# Shaping a nanobody against a heavy-metal-associated domain protein

The target is a heavy-metal-associated domain-containing protein from a Kiritimatiellia bacterium, and the sequence here may be just one domain of it. Its binding site combines helices and loops, with hydrophobic side chains among polar ones.

Target sequence: MMKFTPKTLIFMVSLIAASTGCYRNDTRTLVFDVPALRSQACSDSLQNAMKMIDGVQTVEADLAQGKLTVTFDGLKLGIKNVEYVILGAGFDVNGSPGVASAKAQLPPECR

Starting nanobody: QVQLQESGGGLVQAGGSLRLSCAASGNILSTGIVGWYRQAPGKEREFVAAIMVDDSPIYADSVKGRFTISRDNAKNTVYLQMNSLKPEDTAVYYCASINGGYWGQGTQVTVSS

A model of the two together, with the target as the first chain:
């Protein structure tokens, strides 16, 4: 009895040269001290501002400690740019004062 | 109530230039973080450029070297100078107060080939 299922799978060895070019990955995660970050309203305001900037990947708030953990693409953003987003949203960060006109627009508990 | 208004859009040939302006009531643009975004038909809104509180700029990779963001604090106005325009730059361009979450209504930019 002859077998009737010849599987002629032509393995097309596609020499897709795996793109082994220099792959740059500069993902950074930093913790920022944001003393006014103590309520969900403050966290929402700051996270919304952070997520509008290209290169921000994740933003996590610790309301108990007043800390913001930001993961970002270091090829697109410097640490100073991330700090400037926090300051420009009106929050003090790492001892530097937030922009006063922006702070005045925050909920009172965030000032 | 903060109102943002874009202007300066229009029709331009590929390789041409346009300057967009974003003006606001009050001084929110002079002291905050201001961004430009664009949305082409059938696409999601995408980031174009932002200017930080110290006037340092950030650009999307697709516009670096062609677009320049700047601010005139005396006029409470932010500009987007767009040079070497391509058909793929065709979109509605929006300015936004990033820290305030305010958006303008948009200005159409059309780049013909």
């Amino acid at each position: 009895m002859m077998k009737f299922t010849p599987k002629t799978l032509i393995f097309m060895v596609s020499l897709i040269a795996a793109s082994t070019g220099c792959y740059r990955n500069d993902t950074r995660t930093l913790v920022f001290d944001v003393p006014a970050l103590r309520s969900q309203a403050c966290s929402d305001s700051l996270q919304n501002a952070m997520k509008m900037i290209d290169g921000v990947q994740t933003v996590e708030a610790d309301l108990a400690q007043g800390k913001l953990t930001v993961t970002f693409d270091g090829l697109k953003l410097g640490i100073k740019n991330v700090e400037y987003v926090i300051l420009g949203a009106g929050f003090d960060v790492n001892g530097s004062p937030g922009v006063a006109s922006a702070k005045a627009q925050l909920p009172p508990e965030c000032r | 109530q903060v109102q943002l208004q874009e202007s300066g859009g229009g029709l331009v040939q590929a390789g041409g230039s346009l300057r967009l302006s974003c003006a606001a009531s009050g001084n929110i643009l002079s002291t905050g973080i201001v961004g430009w975004y664009r949305q082409a038909p059938g696409k999601e809104r995408e980031f174009v450029a932002a200017i930080m509180v110290d006037d340092s700029p950030i650009y999307a990779d697709s516009v670096k070297g062609r677009f320049t963001i700047s601010r005139d604090n005396a006029k409470n106005t932010v500009y987007l100078q767009m040079n070497s325009l391509k058909p793929e730059d065709t979109a509605v361009y929006y300015c936004a107060s990033i820290n305030g979450g305010y958006w303008g209504q948009g200005t159409q930019v059309t780049v013909s080939s």

Residues are numbered sequentially along each chain, not by an antibody scheme. All structures and binding effects here come from computation, so experiments might tell a different story.

At the start, the binder's CDR2 loop lies against target L77, N81, Y84 and V99, and CDR1 reaches target V85, G88 and S101. CDR3 meets target A49, M52, I53, G88 and A89, while the framework covers target M52 and D54. Both chains begin with an M52 and a D54, so watch which is meant. Each mutant makes one swap in the current lead, the best binder design up to that point.

## CDR1 and CDR2 along the target's Y84 helix

Problem: What does swapping V to M at position 53, in CDR2, do?

Solution: The swap is expected to enhance affinity, and this mutant becomes the current lead. Valine touches target Y84 and V99, whereas methionine touches Y84 and G88. Binder I33 shifts from target G88 to Y84, and binder T31 loses its hydrogen bond to target S101. The longer, flexible side chain may fit the helix surface better.

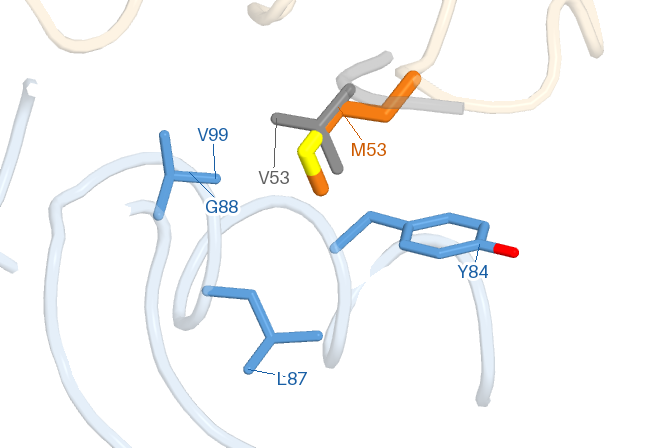
V to M at position 53, with the old side chain gray, the new one orange, and target Y84, L87, G88 and V99 blue. In every panel, a dashed line is a polar contact in that particular model; the description keeps to bonds found in a majority of the models.

Problem: In CDR1, how does I to N at position 33 fare?

Solution: Predicted affinity is much higher, and the swap is carried forward. Isoleucine rests against target Y84 and V85, while asparagine hydrogen-bonds to the Y84 backbone. Binder F47 gains contact with target I53 as binder I98 loses it, and binder M53 leaves target G88. A small amide probably suits this spot because it can pair with exposed backbone.

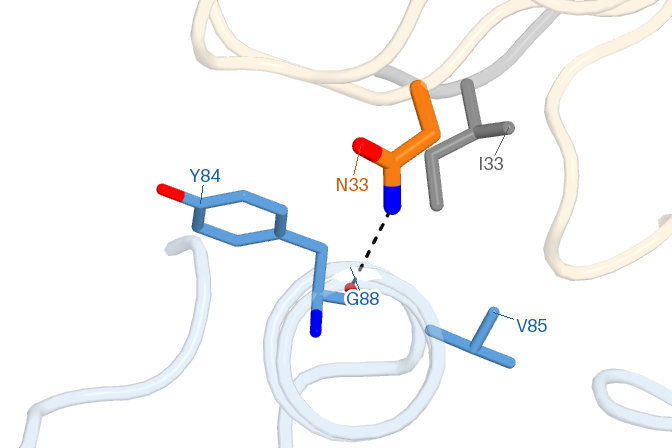
I to N at position 33, beside target Y84, V85 and G88.

Problem: What follows from D to F at position 54, in CDR2?

Solution: This is computed to be unfavorable, so the current lead stands. Phenylalanine still touches target Y84 but cannot make aspartate's hydrogen bond to it. A new hydrogen bond from binder S56 to target N81 apparently does not compensate.

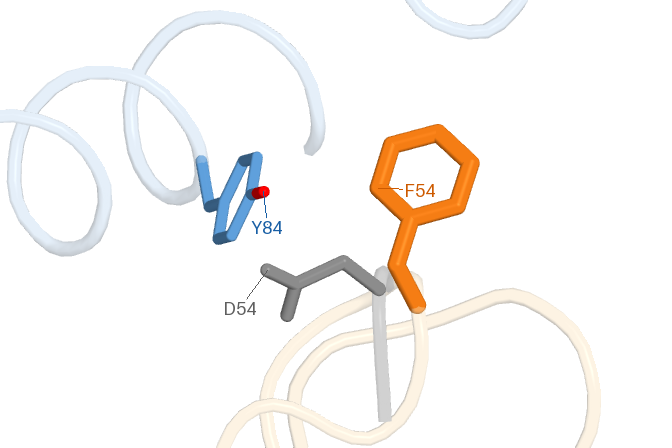
D to F at position 54, next to target Y84.

Problem: How does the design respond to N to G at position 33?

Solution: The swap is expected to reduce affinity sharply, and asparagine stays. Glycine gives up the bond to the target Y84 backbone and makes no lasting contact. Binder S30 gains hydrogen bonds to target S101, and binder I98 regains target I53, but these seem a poor trade for the amide.

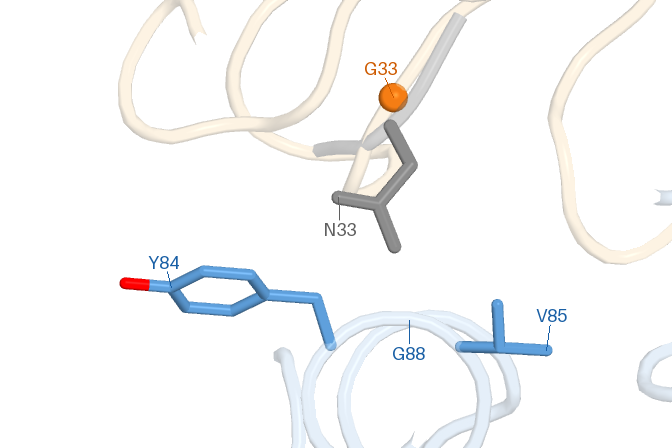
N to G at position 33, with target Y84, V85 and G88.

Problem: What is the effect of D to V at position 54?

Solution: Predicted affinity is much lower, and the mutant is set aside. Valine cannot reproduce aspartate's hydrogen bond to target Y84, which may contribute. No reliable binding arrangement emerges for this mutant, however, so its contacts are unknown.

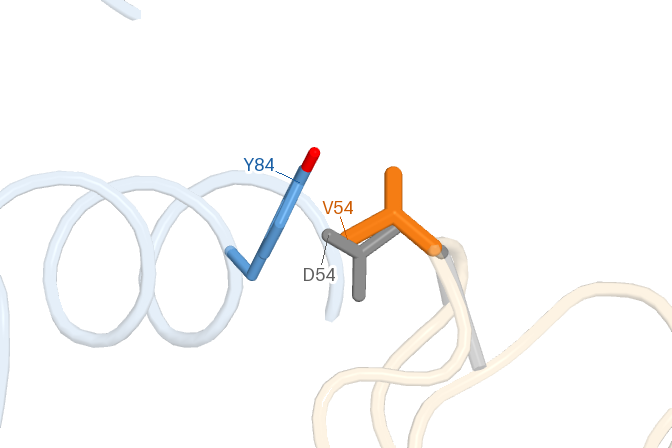
D to V at position 54, overlaid on the earlier design's pose beside target Y84.

## CDR3 and CDR2 around target I53

Problem: In CDR3, what comes of I to L at position 98?

Solution: Predicted affinity is essentially unchanged, and the current lead keeps isoleucine. The original residue touches target M52, while leucine touches target I53 instead. One hydrophobic contact appears to replace another of similar value.

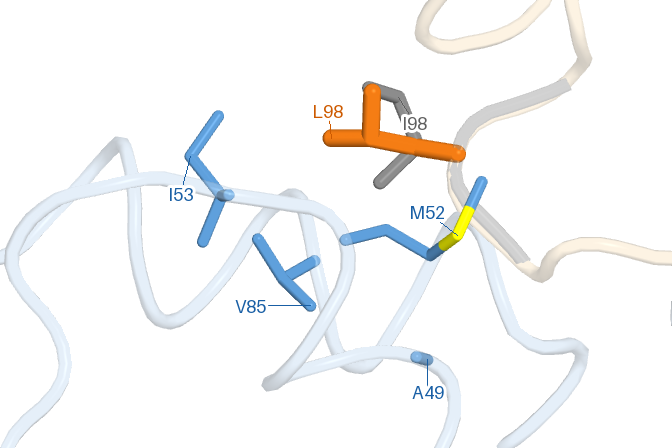
I to L at position 98, among target A49, M52, I53 and V85.

Problem: How does I to T at position 58, in CDR2, affect binding?

Solution: It is expected to reduce affinity and is not kept. Isoleucine sits against target I53, L77 and N81, whereas threonine only grazes I53, K76 and L77. The shorter, more polar side chain probably leaves this largely hydrophobic patch poorly covered.

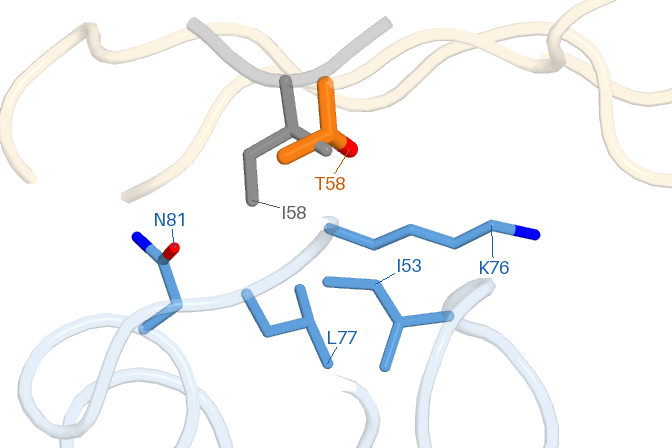
I to T at position 58, near target I53, K76, L77 and N81.

Problem: What happens with M to T at position 52 of the binder, also in CDR2?

Solution: The swap is computed to be strongly unfavorable, leaving the current lead in place. Methionine spans target I53 and Y84, but threonine reaches only Y84. The loss of nonpolar bulk, with a hydroxyl added among hydrophobic neighbors, is a plausible cause.

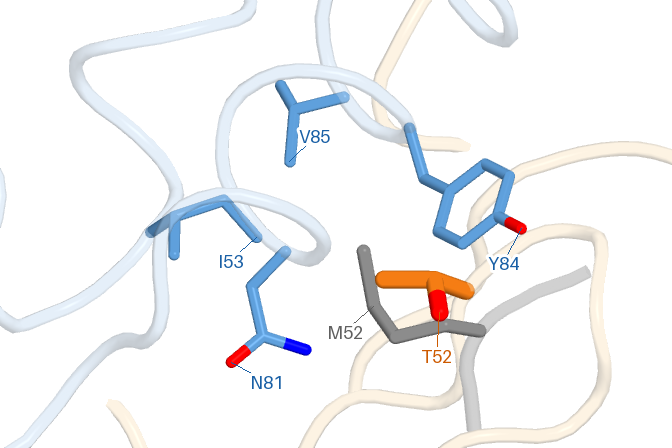
M to T at position 52, with target I53, N81, Y84 and V85.

## The target helix from N81 to G88

Problem: What does N to K at position 33 bring?

Solution: Predicted affinity is far lower, so the swap is dropped. This mutant cannot be placed on the target with confidence, leaving no new contacts to inspect. A long, charged lysine may simply not fit where asparagine meets the target Y84 backbone.

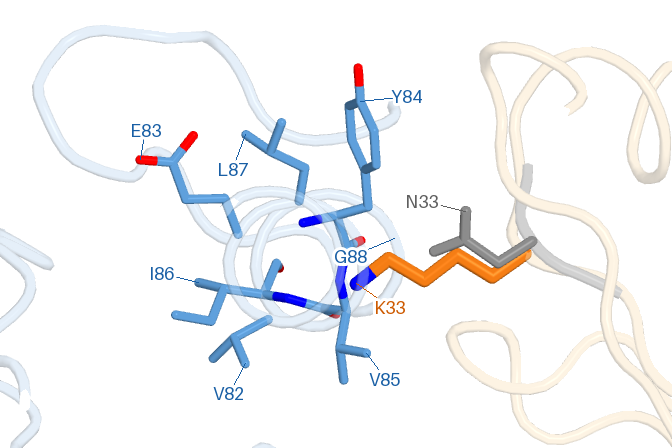
N to K at position 33, overlaid on the earlier design's pose along target V82 through G88.

Problem: And how does N to L at position 33 compare with the current lead?

Solution: It is computed to be highly unfavorable, and asparagine is retained. Leucine lies against target Y84 and V85, as the starting isoleucine does, without the backbone hydrogen bond. Binder I98 replaces binder F47 against target I53, and binder N99 gains a bond to the target G88 backbone. Since leucine and asparagine have similar shapes, the polar amide is probably what matters.

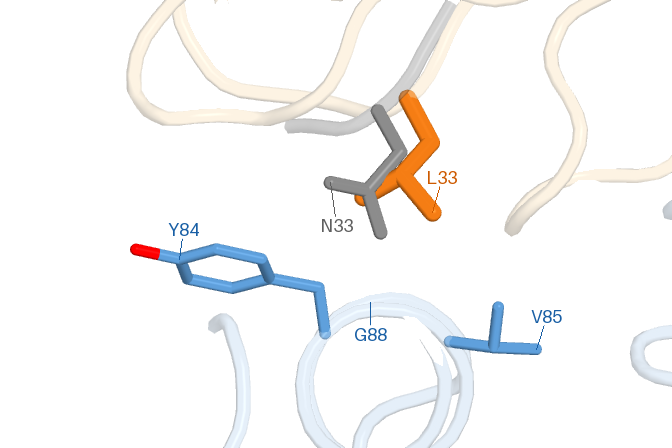
N to L at position 33, facing target Y84, V85 and G88.

Problem: In CDR2, what results from S to Y at position 56?

Solution: The swap is expected to reduce affinity greatly and is discarded. Serine only brushes target N81, while tyrosine presses against it. That added contact does not explain the loss, though the bulky ring may be hard to accommodate.

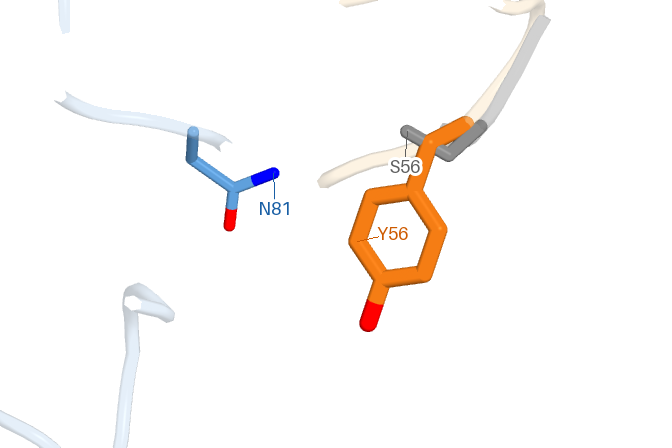
S to Y at position 56, beside target N81.

Problem: How does D to T at position 54 turn out?

Solution: Predicted affinity is lower, and aspartate remains. Threonine keeps contact with target Y84 but, despite its hydroxyl, makes no hydrogen bond to it. Together with the phenylalanine and valine mutants, this suggests that a carboxylate is the better partner for that tyrosine in the current lead.

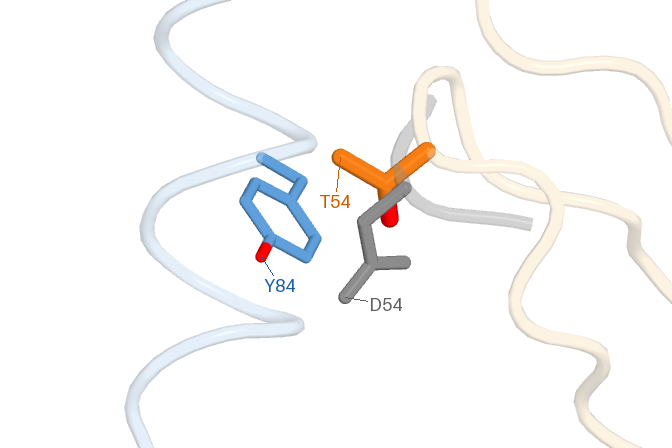
D to T at position 54, with target Y84.

Problem: What does M to D at position 53 do to the interface?

Solution: The change is computed to be very unfavorable, so methionine stays. In the current lead it lies across target Y84, L87 and V99. The mutant's binding geometry is too uncertain to read, but burying a charge against those hydrophobic residues would probably be costly.

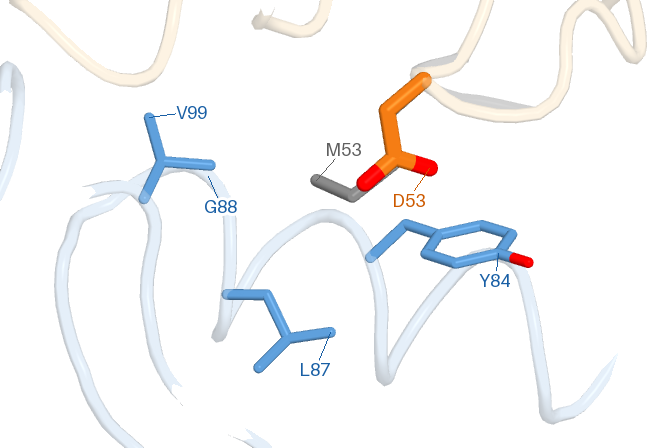
M to D at position 53, overlaid on the earlier design's pose near target Y84, L87, G88 and V99.

Problem: How does the binder fare with M to I at position 52?

Solution: Predicted affinity is higher, making this mutant the current lead. Methionine touches target I53 and Y84, whereas isoleucine settles against N81, Y84 and V85. Binder N33 moves its backbone bond from target Y84 to V85 and adds contact with G88. Binder T31 bonds to target S101 again, while binder D54 no longer rests on target Y84. A branched, nonpolar side chain seems to seat the loops better along the helix. Threonine is branched too, so branching alone is unlikely to suffice.

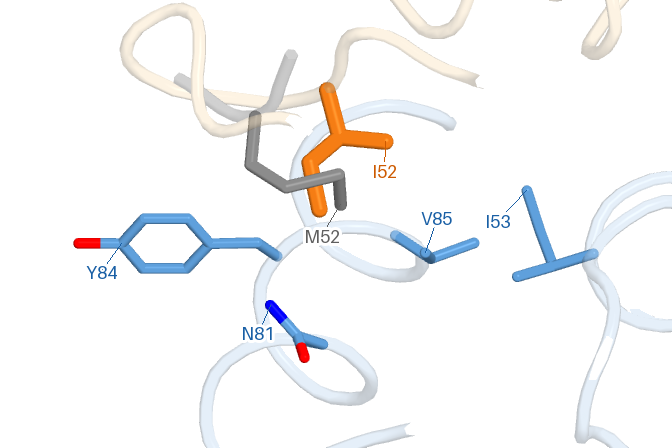
M to I at position 52, among target I53, N81, Y84 and V85.

## CDR3 near target M52 and A89, and CDR1 near target S101

Problem: With binder I52 in place, what does I to L at position 98 do?

Solution: Here it is expected to reduce affinity, and it is not adopted. Isoleucine contacts target A49 and M52, while leucine contacts M52 and I53. Binder I28 also gains target Q105, and binder I58 gains target I53. This swap is neutral in the earlier design, perhaps because isoleucine there has no A49 contact to lose.

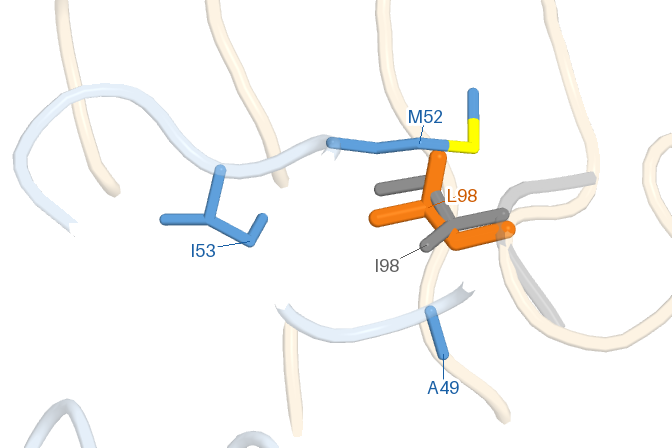
I to L at position 98, with target A49, M52 and I53.

Problem: Next door in CDR3, what follows from N to Y at position 99?

Solution: Predicted affinity is much lower, and the current lead holds. Asparagine hydrogen-bonds to the target G88 backbone and touches A89. Tyrosine loses that bond while spreading over target S45, L46, A89, F91 and L106. Binder I28, D54 and I58 gain contacts with target Q105, Y84 and I53, respectively. However, binder Y37 loses its bond to the target M52 backbone, and binder S56 and I58 leave target Y84 and N81. Broader packing apparently cannot repay the lost backbone bonds.

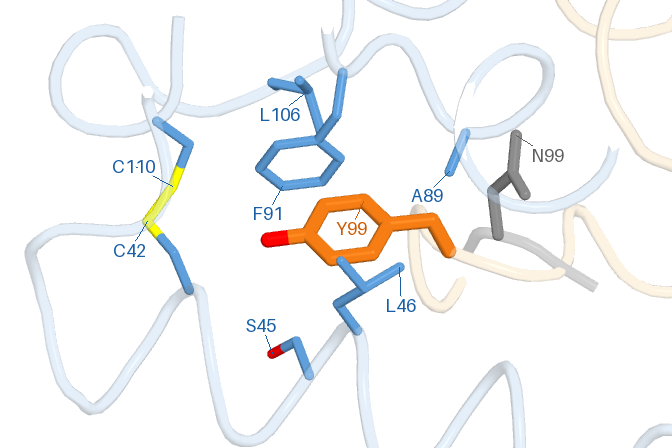
N to Y at position 99, with target residues including S45, L46, A89, F91 and L106.

Problem: In CDR1, what is the effect of S to M at position 30?

Solution: The swap is computed to be roughly neutral, and serine is kept. Serine only skims target S101, and methionine finds no stable partner. This side chain probably contributes little in either form.

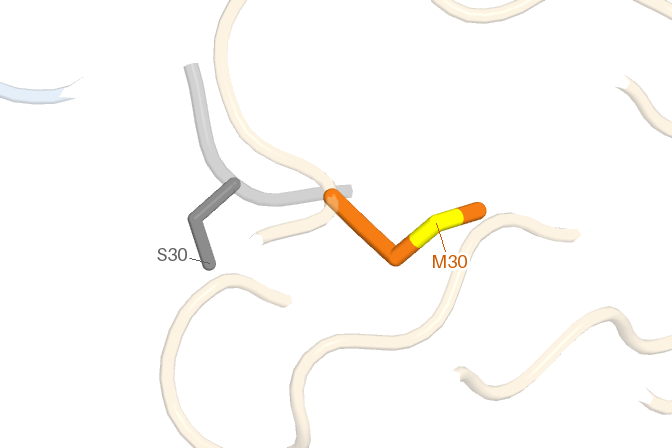
S to M at position 30, with no target residue close enough to be drawn.

## The whole interface

The best design overall carries I to N at position 33, M to I at position 52 and V to M at position 53. Its predicted affinity is much higher than that of the starting nanobody, and its interface is modelled with confidence.

Final nanobody: QVQLQESGGGLVQAGGSLRLSCAASGNILSTGNVGWYRQAPGKEREFVAAIIMDDSPIYADSVKGRFTISRDNAKNTVYLQMNSLKPEDTAVYYCASINGGYWGQGTQVTVSS

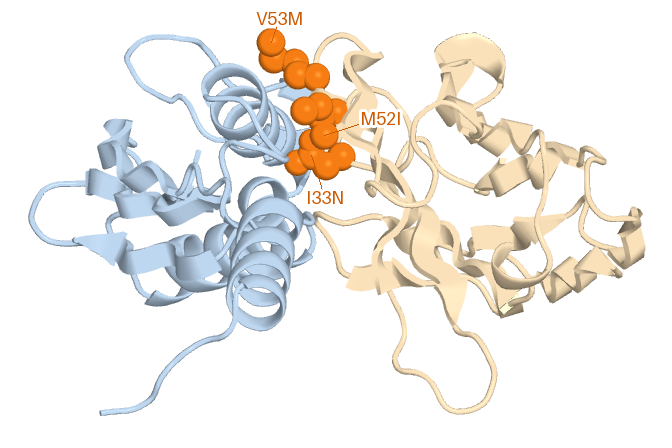
The final complex, with the target pale blue, the binder pale orange and the side chains that differ from the start as orange spheres.

The predictions favor a binder that combines hydrophobic packing with hydrogen bonds to the target's backbone. CDR2 supplies much of the packing: I52 against target N81, Y84 and V85, M53 across target Y84, L87 and V99, and I58 on target L77 and N81. In CDR3, isoleucine at 98 suits target A49 and M52. Small amides are favored at binder positions 33 and 99, where they bond to the backbone of target V85 and G88. Aspartate is the preferred residue tried at 54, although it is not among the final design's steady contacts.

Other contacts are present but untested by swaps. Binder Y37 and W103 meet target M52, binder F47 meets target D54, binder T31 bonds to target S101, and binder D61 forms a salt bridge with target K76.

The predictions argue against threonine at 52 or 58, aspartate at 53, replacing the amide at 33, and tyrosine at 56 or 99. On this surface, they favor a side chain of fitting size and polarity over one that merely touches more of the target.